# Side-chain requirements for a minibinder against HapK

The target is the REDY-like protein HapK from Bacillaceae.

Target sequence: MIYKAYFLFNLASGKTVEEYEKWSIEVNHPAAGRVESIQEFHDYKTVATLDGSMPAYQIIEEILISDVEKYKKDITAPEMAGFSEEWGSWVSDWICILTERVA

Starting binder sequence: NERLEELKRALEELQPIALALLDMLFEIQELYYEAEQDGDEDSATAFRAQYEAAMKAYYALARAIRAVYKEAEEEEEEEEEQ

Structure prediction before any mutation:
Amino acid sequence: MIYKAYFLFNLASGKTVEEYEKWSIEVNHPAAGRVESIQEFHDYKTVATLDGSMPAYQIIEEILISDVEKYKKDITAPEMAGFSEEWGSWVSDWICILTERVA
Amino acid sequence: NERLEELKRALEELQPIALALLDMLFEIQELYYEAEQDGDEDSATAFRAQYEAAMKAYYALARAIRAVYKEAEEEEEEEEEQ
């Protein structure tokens, strides 16, 4: 089953969106390209809510996943542990929402 | 190489644990979301705390796996040099 996953998160204390952008371009995005179950990967910084309030999350990460169970195995593989730890050091918390396209 | 095989066995045992923690993180997120939708603030607060604790455990395990994986790579390099 193919899903579009959205990771919503804020950055850890002391990290800036600009620093994350550089890390994502140089490290995160290339690493995602080596993950078999990841078909597409896009990182977005949030700008504003439509009503002018502060967005709840600083980053929205969009991932097209070919198979959820394979994705979980891929990112928990031992060779991915360094990446997982590094990504974890950037974020304070995160949620992941799996979606199916309906239109 | 006996040391390399020992390290590989450790990685094989650790990955299922990391997978279980990841599954738990996703499950706790679902419960949190459900509590939020139901307006159950007490449950939502508890699930958020559980999520934060599980997330810390997940990254601590990732750190440990990284260390073992790095040592295994070093052992493979030594074997290839012989």

All structures and effects described here are model predictions, and none has been tested experimentally.

## The binder helices against target residues K72 to G88

The first mutant of the starting design, L19T+A62Y, is predicted to bind far worse. Binder position 19 trades packing on target K72 for a hydrogen bond to T76, and the new tyrosine reaches target I75, T76, A81 and S84. Binder L22 loses target T76 and binder R63 its salt bridge to E85, suggesting that the ring crowds its neighbours.

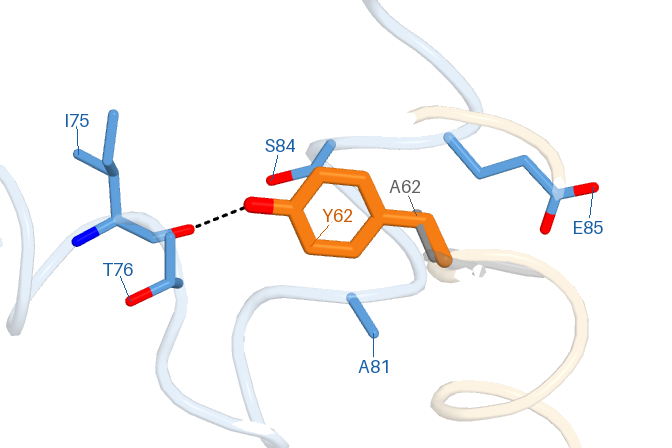
A62Y beside target I75, T76, A81, S84 and E85, with the old side chain gray, the new one orange and target residues blue. Each close-up shows one of several predicted models, with close polar atoms joined by dashes; the text goes by what most predictions agree on, which may be fewer bonds.

When L19F+Y59P is introduced into the working design, still the starting sequence, predicted binding weakens. The phenylalanine adds contact with target K73, but proline gives up the tyrosine's packing on target S84, W87 and G88 and its hydrogen bond to W94. It may also distort binder helix 2.

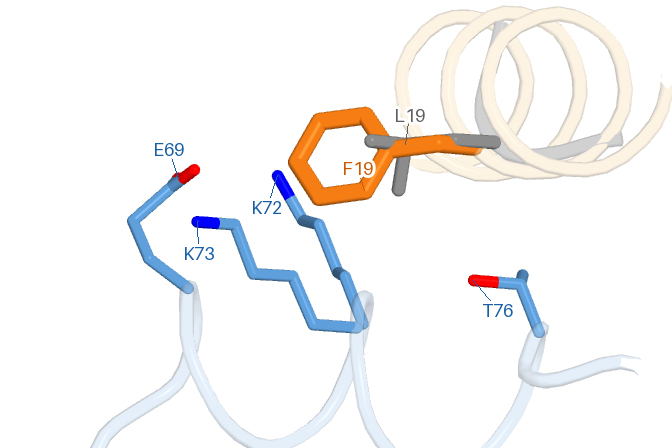
L19F beside target E69, K72, K73 and T76.

Engineered into the working design, Y51H+I65L preserves predicted binding and is not retained. Histidine exchanges a hydrogen bond to the target W94 backbone for one to D93, while leucine keeps target A81 but loses P78. The gains and losses may roughly cancel.

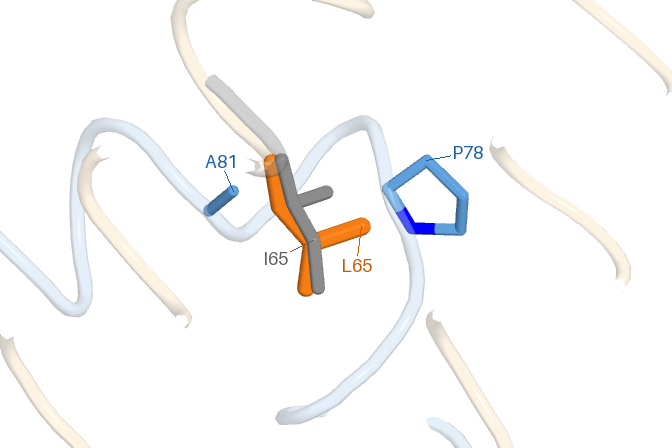
I65L beside target P78 and A81.

For L19F+I65P, the prediction is much worse binding. The binder cannot be placed reliably on the target, so contacts offer no explanation. Proline within helix 2 is a plausible cause, although L19F appears in the earlier weakened mutant too.

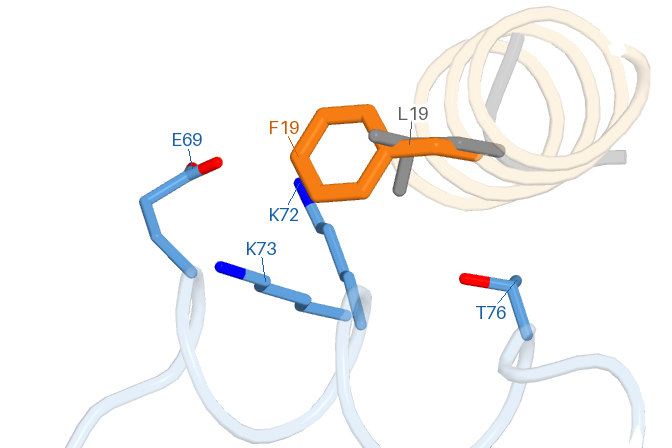
L19F near target E69, K72, K73 and T76.

## The target strand near W94 and the adjoining helices

With Q29E+Y59W in the working design, computed binding is greatly weakened. Binder Q29 hydrogen-bonds to the backbone of target W94 and C96, whereas glutamate, lacking the amide donor, only grazes C96. Tryptophan keeps target W87 and G88 but loses S84 and the bond to W94. Either loss could matter.

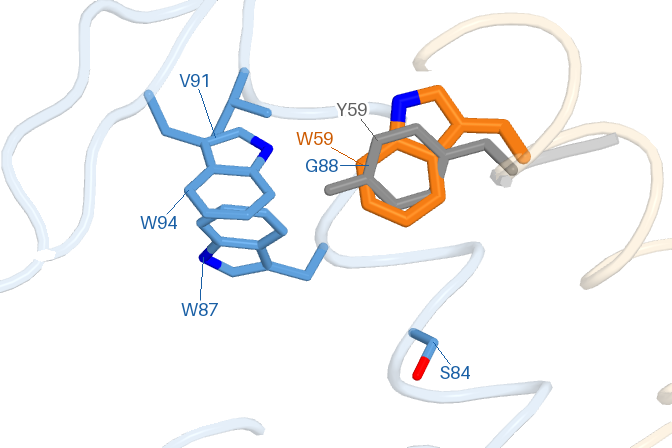
Y59W among target S84, W87, G88 and W94.

The A18R+L22A pair sharply loosens predicted binding, and no dependable bound arrangement emerges. Both original residues rest on target T76, with the leucine also covering K72 and I75. Arginine may be too large for its site, while alanine removes much of a nonpolar contact surface.

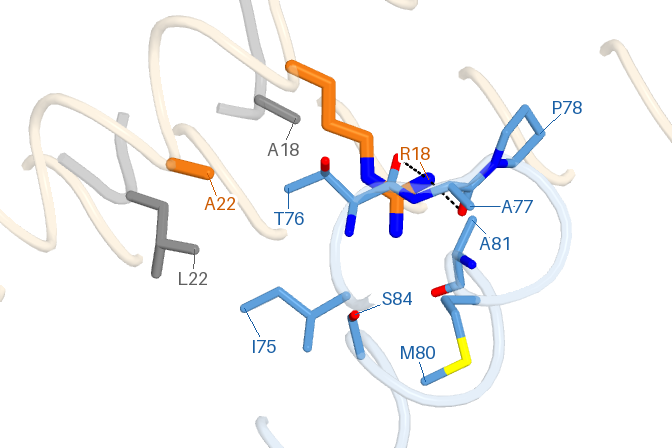
A18R+L22A facing target I75, T76, A77 and A81.

The expected result for F26L+R48F is little change, and neither mutation is kept. Leucine holds target W94 while releasing K72 and C96, and phenylalanine replaces the salt bridge to target D93 with packing. Neither the original ring nor that charge pair seems essential.

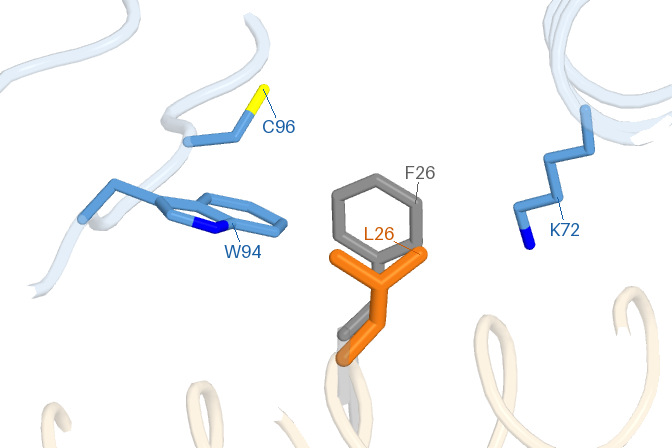
F26L beside target K72, W94 and C96.

When L25Y+I65A is introduced, modelled binding falls steeply. The new tyrosine hydrogen-bonds to the target W94 backbone, but binder Y51 loses its own bond there, so little may be gained. Alanine leaves target P78 and scarcely reaches A81, probably underfilling that site.

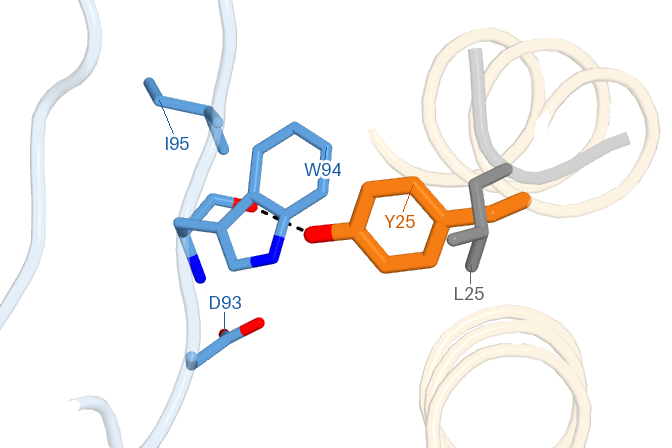
L25Y beside target D93, W94 and I95.

Built into the working design, L11F+Q29F greatly loosens predicted binding. The complex is too uncertain for new contacts to be read. Phenylalanine cannot reproduce glutamine's hydrogen bonds to the target backbone, and it may also fit less well than leucine against target P78.

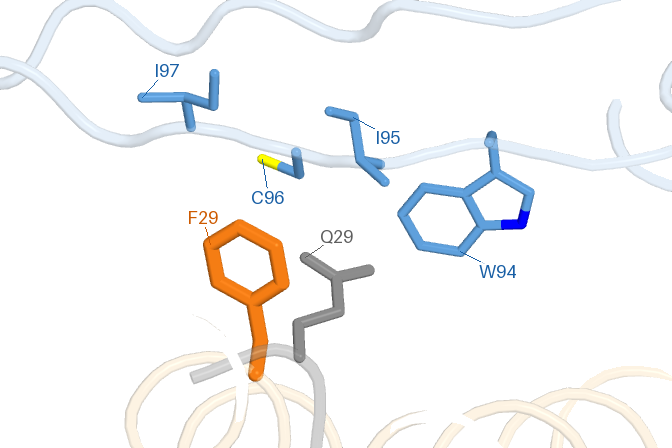
Q29F beside target W94, I95, C96 and I97.

For L25I+Y51R, the prediction is better binding, and this mutant becomes the working design. Isoleucine maintains packing on target W94. Arginine keeps the hydrogen bond to that residue's backbone and adds a salt bridge to target D93. Elsewhere, binder Y58 gains target T76, while binder Q29 loses its bond to W94. Charge pairing is a plausible source of the gain, though neither mutation is tested alone.

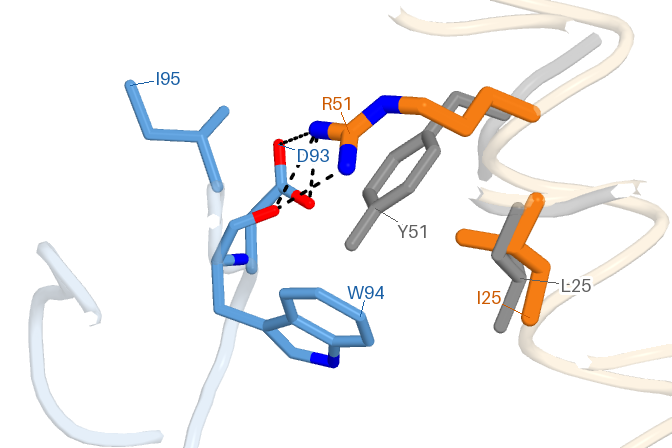
L25I+Y51R beside target D93, W94 and I95.

When M55I+I65G enters this new working design, predicted binding is weakened. Isoleucine only brushes target W94, against which methionine was packed. Glycine loses target P78 and nearly all contact with A81, echoing alanine at this position, and its flexibility may also destabilize helix 2.

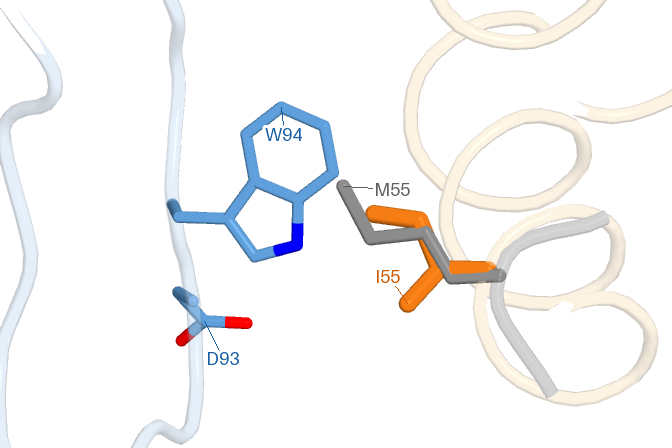
M55I beside target D93 and W94.

## The target helix at A81 to G88 and the binder periphery

Engineered into the working design, A62L+R66S tightens predicted binding, and both mutations are carried forward. Leucine packs against target A81, S84 and E85, which alanine hardly reached. Serine keeps target A81 but gives up G82 and a salt bridge to E85, which still pairs with binder R63. Leucine may fill a gap without the crowding suspected for tyrosine, although serine's contribution cannot be separated.

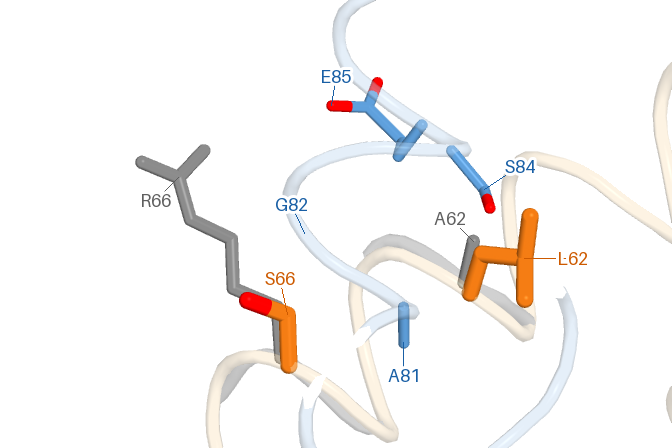
A62L+R66S against target A81, G82, S84 and E85.

The expectation for E6G+A20D is no real change in binding, and the working design stays as it is. Neither binder position makes lasting contact with the target before or after mutation, which probably explains the tolerance.

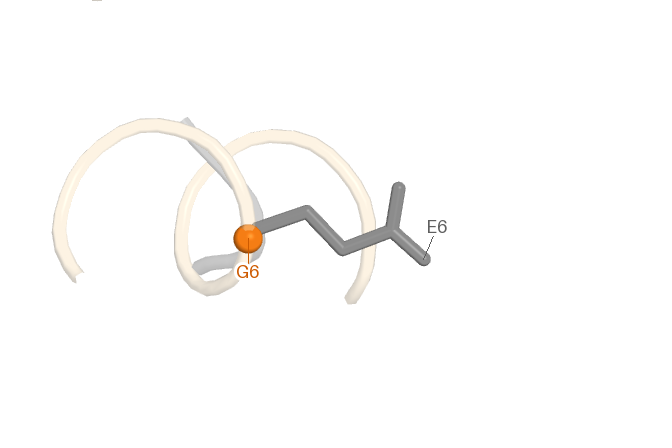
E6G, with no target residue near enough to be drawn.

When Y59K+S66L is introduced, computed binding weakens. Lysine hydrogen-bonds to the target G88 backbone but loses the tyrosine's bond to W94 and its packing on E85. Leucine adds target G82, yet binder L62 loses A81 and binder R63 its salt bridge. The tyrosine again appears hard to replace.

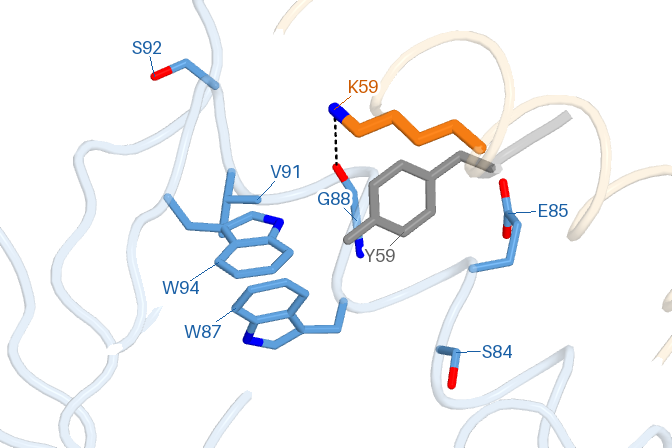
Y59K among target E85, W87, G88 and W94.

Added to the working design, E52M+M55I preserves predicted binding and is not adopted. The new methionine touches target D93, while isoleucine again makes only marginal contact with W94. This points to I65G as the likelier cause of the earlier decline, unless E52M compensates here.

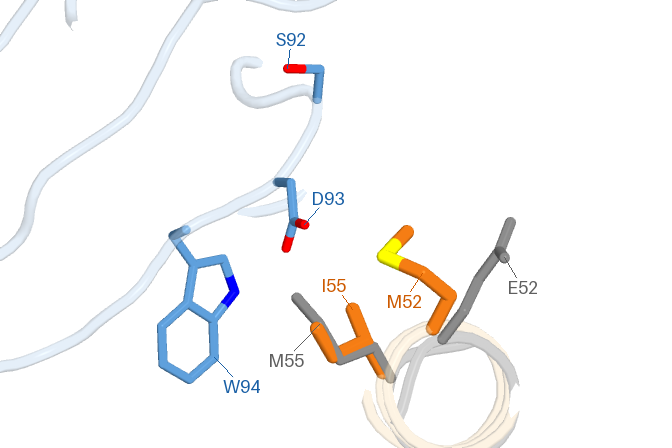
E52M+M55I beside target S92, D93 and W94.

## The surface around target T76

For Q15T+E52M, binding is predicted to stay about the same, and the pair is set aside. Threonine loses glutamine's hydrogen bonds to target T76 and the K73 backbone, and methionine finds no stable partner. Those bonds may be worth little because water can satisfy the same groups.

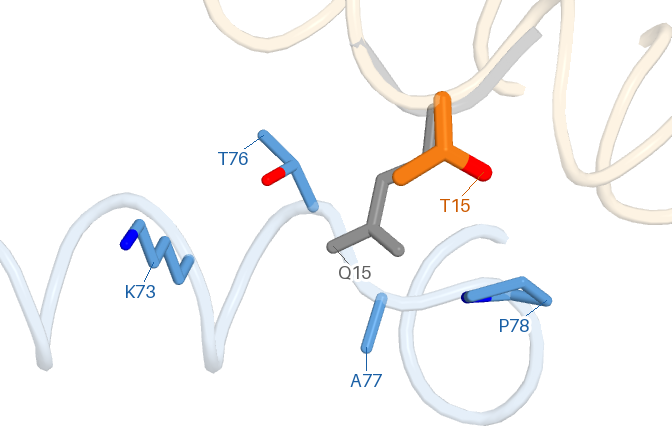
Q15T beside target K73, T76, A77 and P78.

When L11F+L22I is introduced, predicted binding is greatly weakened. Phenylalanine still meets target P78, and isoleucine still meets K72 and I75, so these contacts do not explain the drop. Binder Q15 and A18 both lose packing on target T76, hinting that helix 1 sits differently.

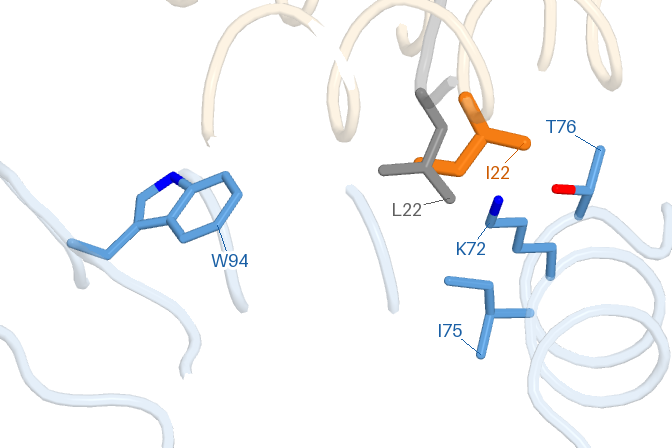
L22I beside target K72, I75, T76 and W94.

Engineered into the working design, A18M+L62I loosens modelled binding. Both positions keep their target partners, T76 for methionine and A81, S84 and E85 for isoleucine. However, binder I25, Y58 and Y59 lose packing on target W94, T76 and E85, respectively. Added bulk or altered branching may shift the helices.

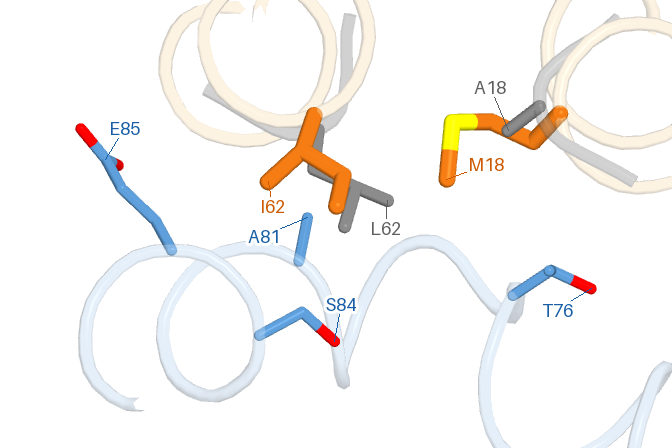
A18M+L62I against target T76, A81, S84 and E85.

## The interface as a whole

The best design carries L25I+Y51R+A62L+R66S and is predicted to bind far better than the starting design.

Final binder sequence: NERLEELKRALEELQPIALALLDMIFEIQELYYEAEQDGDEDSATAFRAQREAAMKAYYALLRAISAVYKEAEEEEEEEEEQ

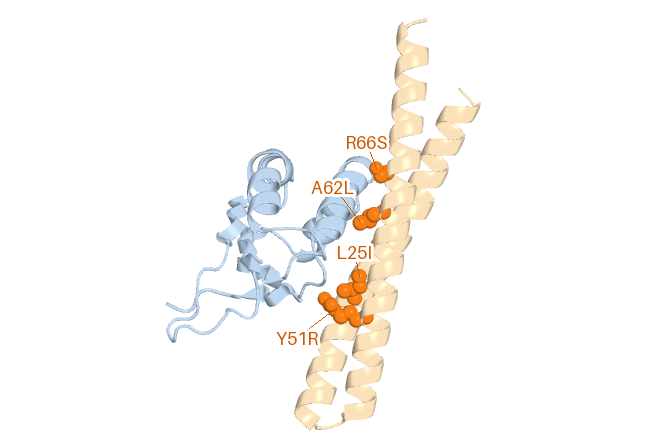
The final complex, with the target pale blue, the binder pale orange and side chains that differ from the start as orange spheres.

The predictions favor closely fitted nonpolar side chains against HapK's helices, though paired mutations make each assignment an inference. On the binder, this means leucine at 62 against target A81, S84 and E85, isoleucine or leucine at 65 near A81, and retention of binder L11, A18, L19 and L22 along target K72 to P78. Around target D93 and W94, they favor arginine at binder position 51, an aliphatic residue at 25, glutamine at 29 and tyrosine at 59, which combines packing with a hydrogen bond.

Binder positions 6, 15, 20, 26, 48 and 52 appear more forgiving, and the salt bridge from 66 seems dispensable. The predictions disfavor mutants with proline in helix 2, very small residues at 65, larger ones at 18, aromatic rings at 11, 19, 25, 29 or 62, or any of the tested replacements for binder L22 and Y59.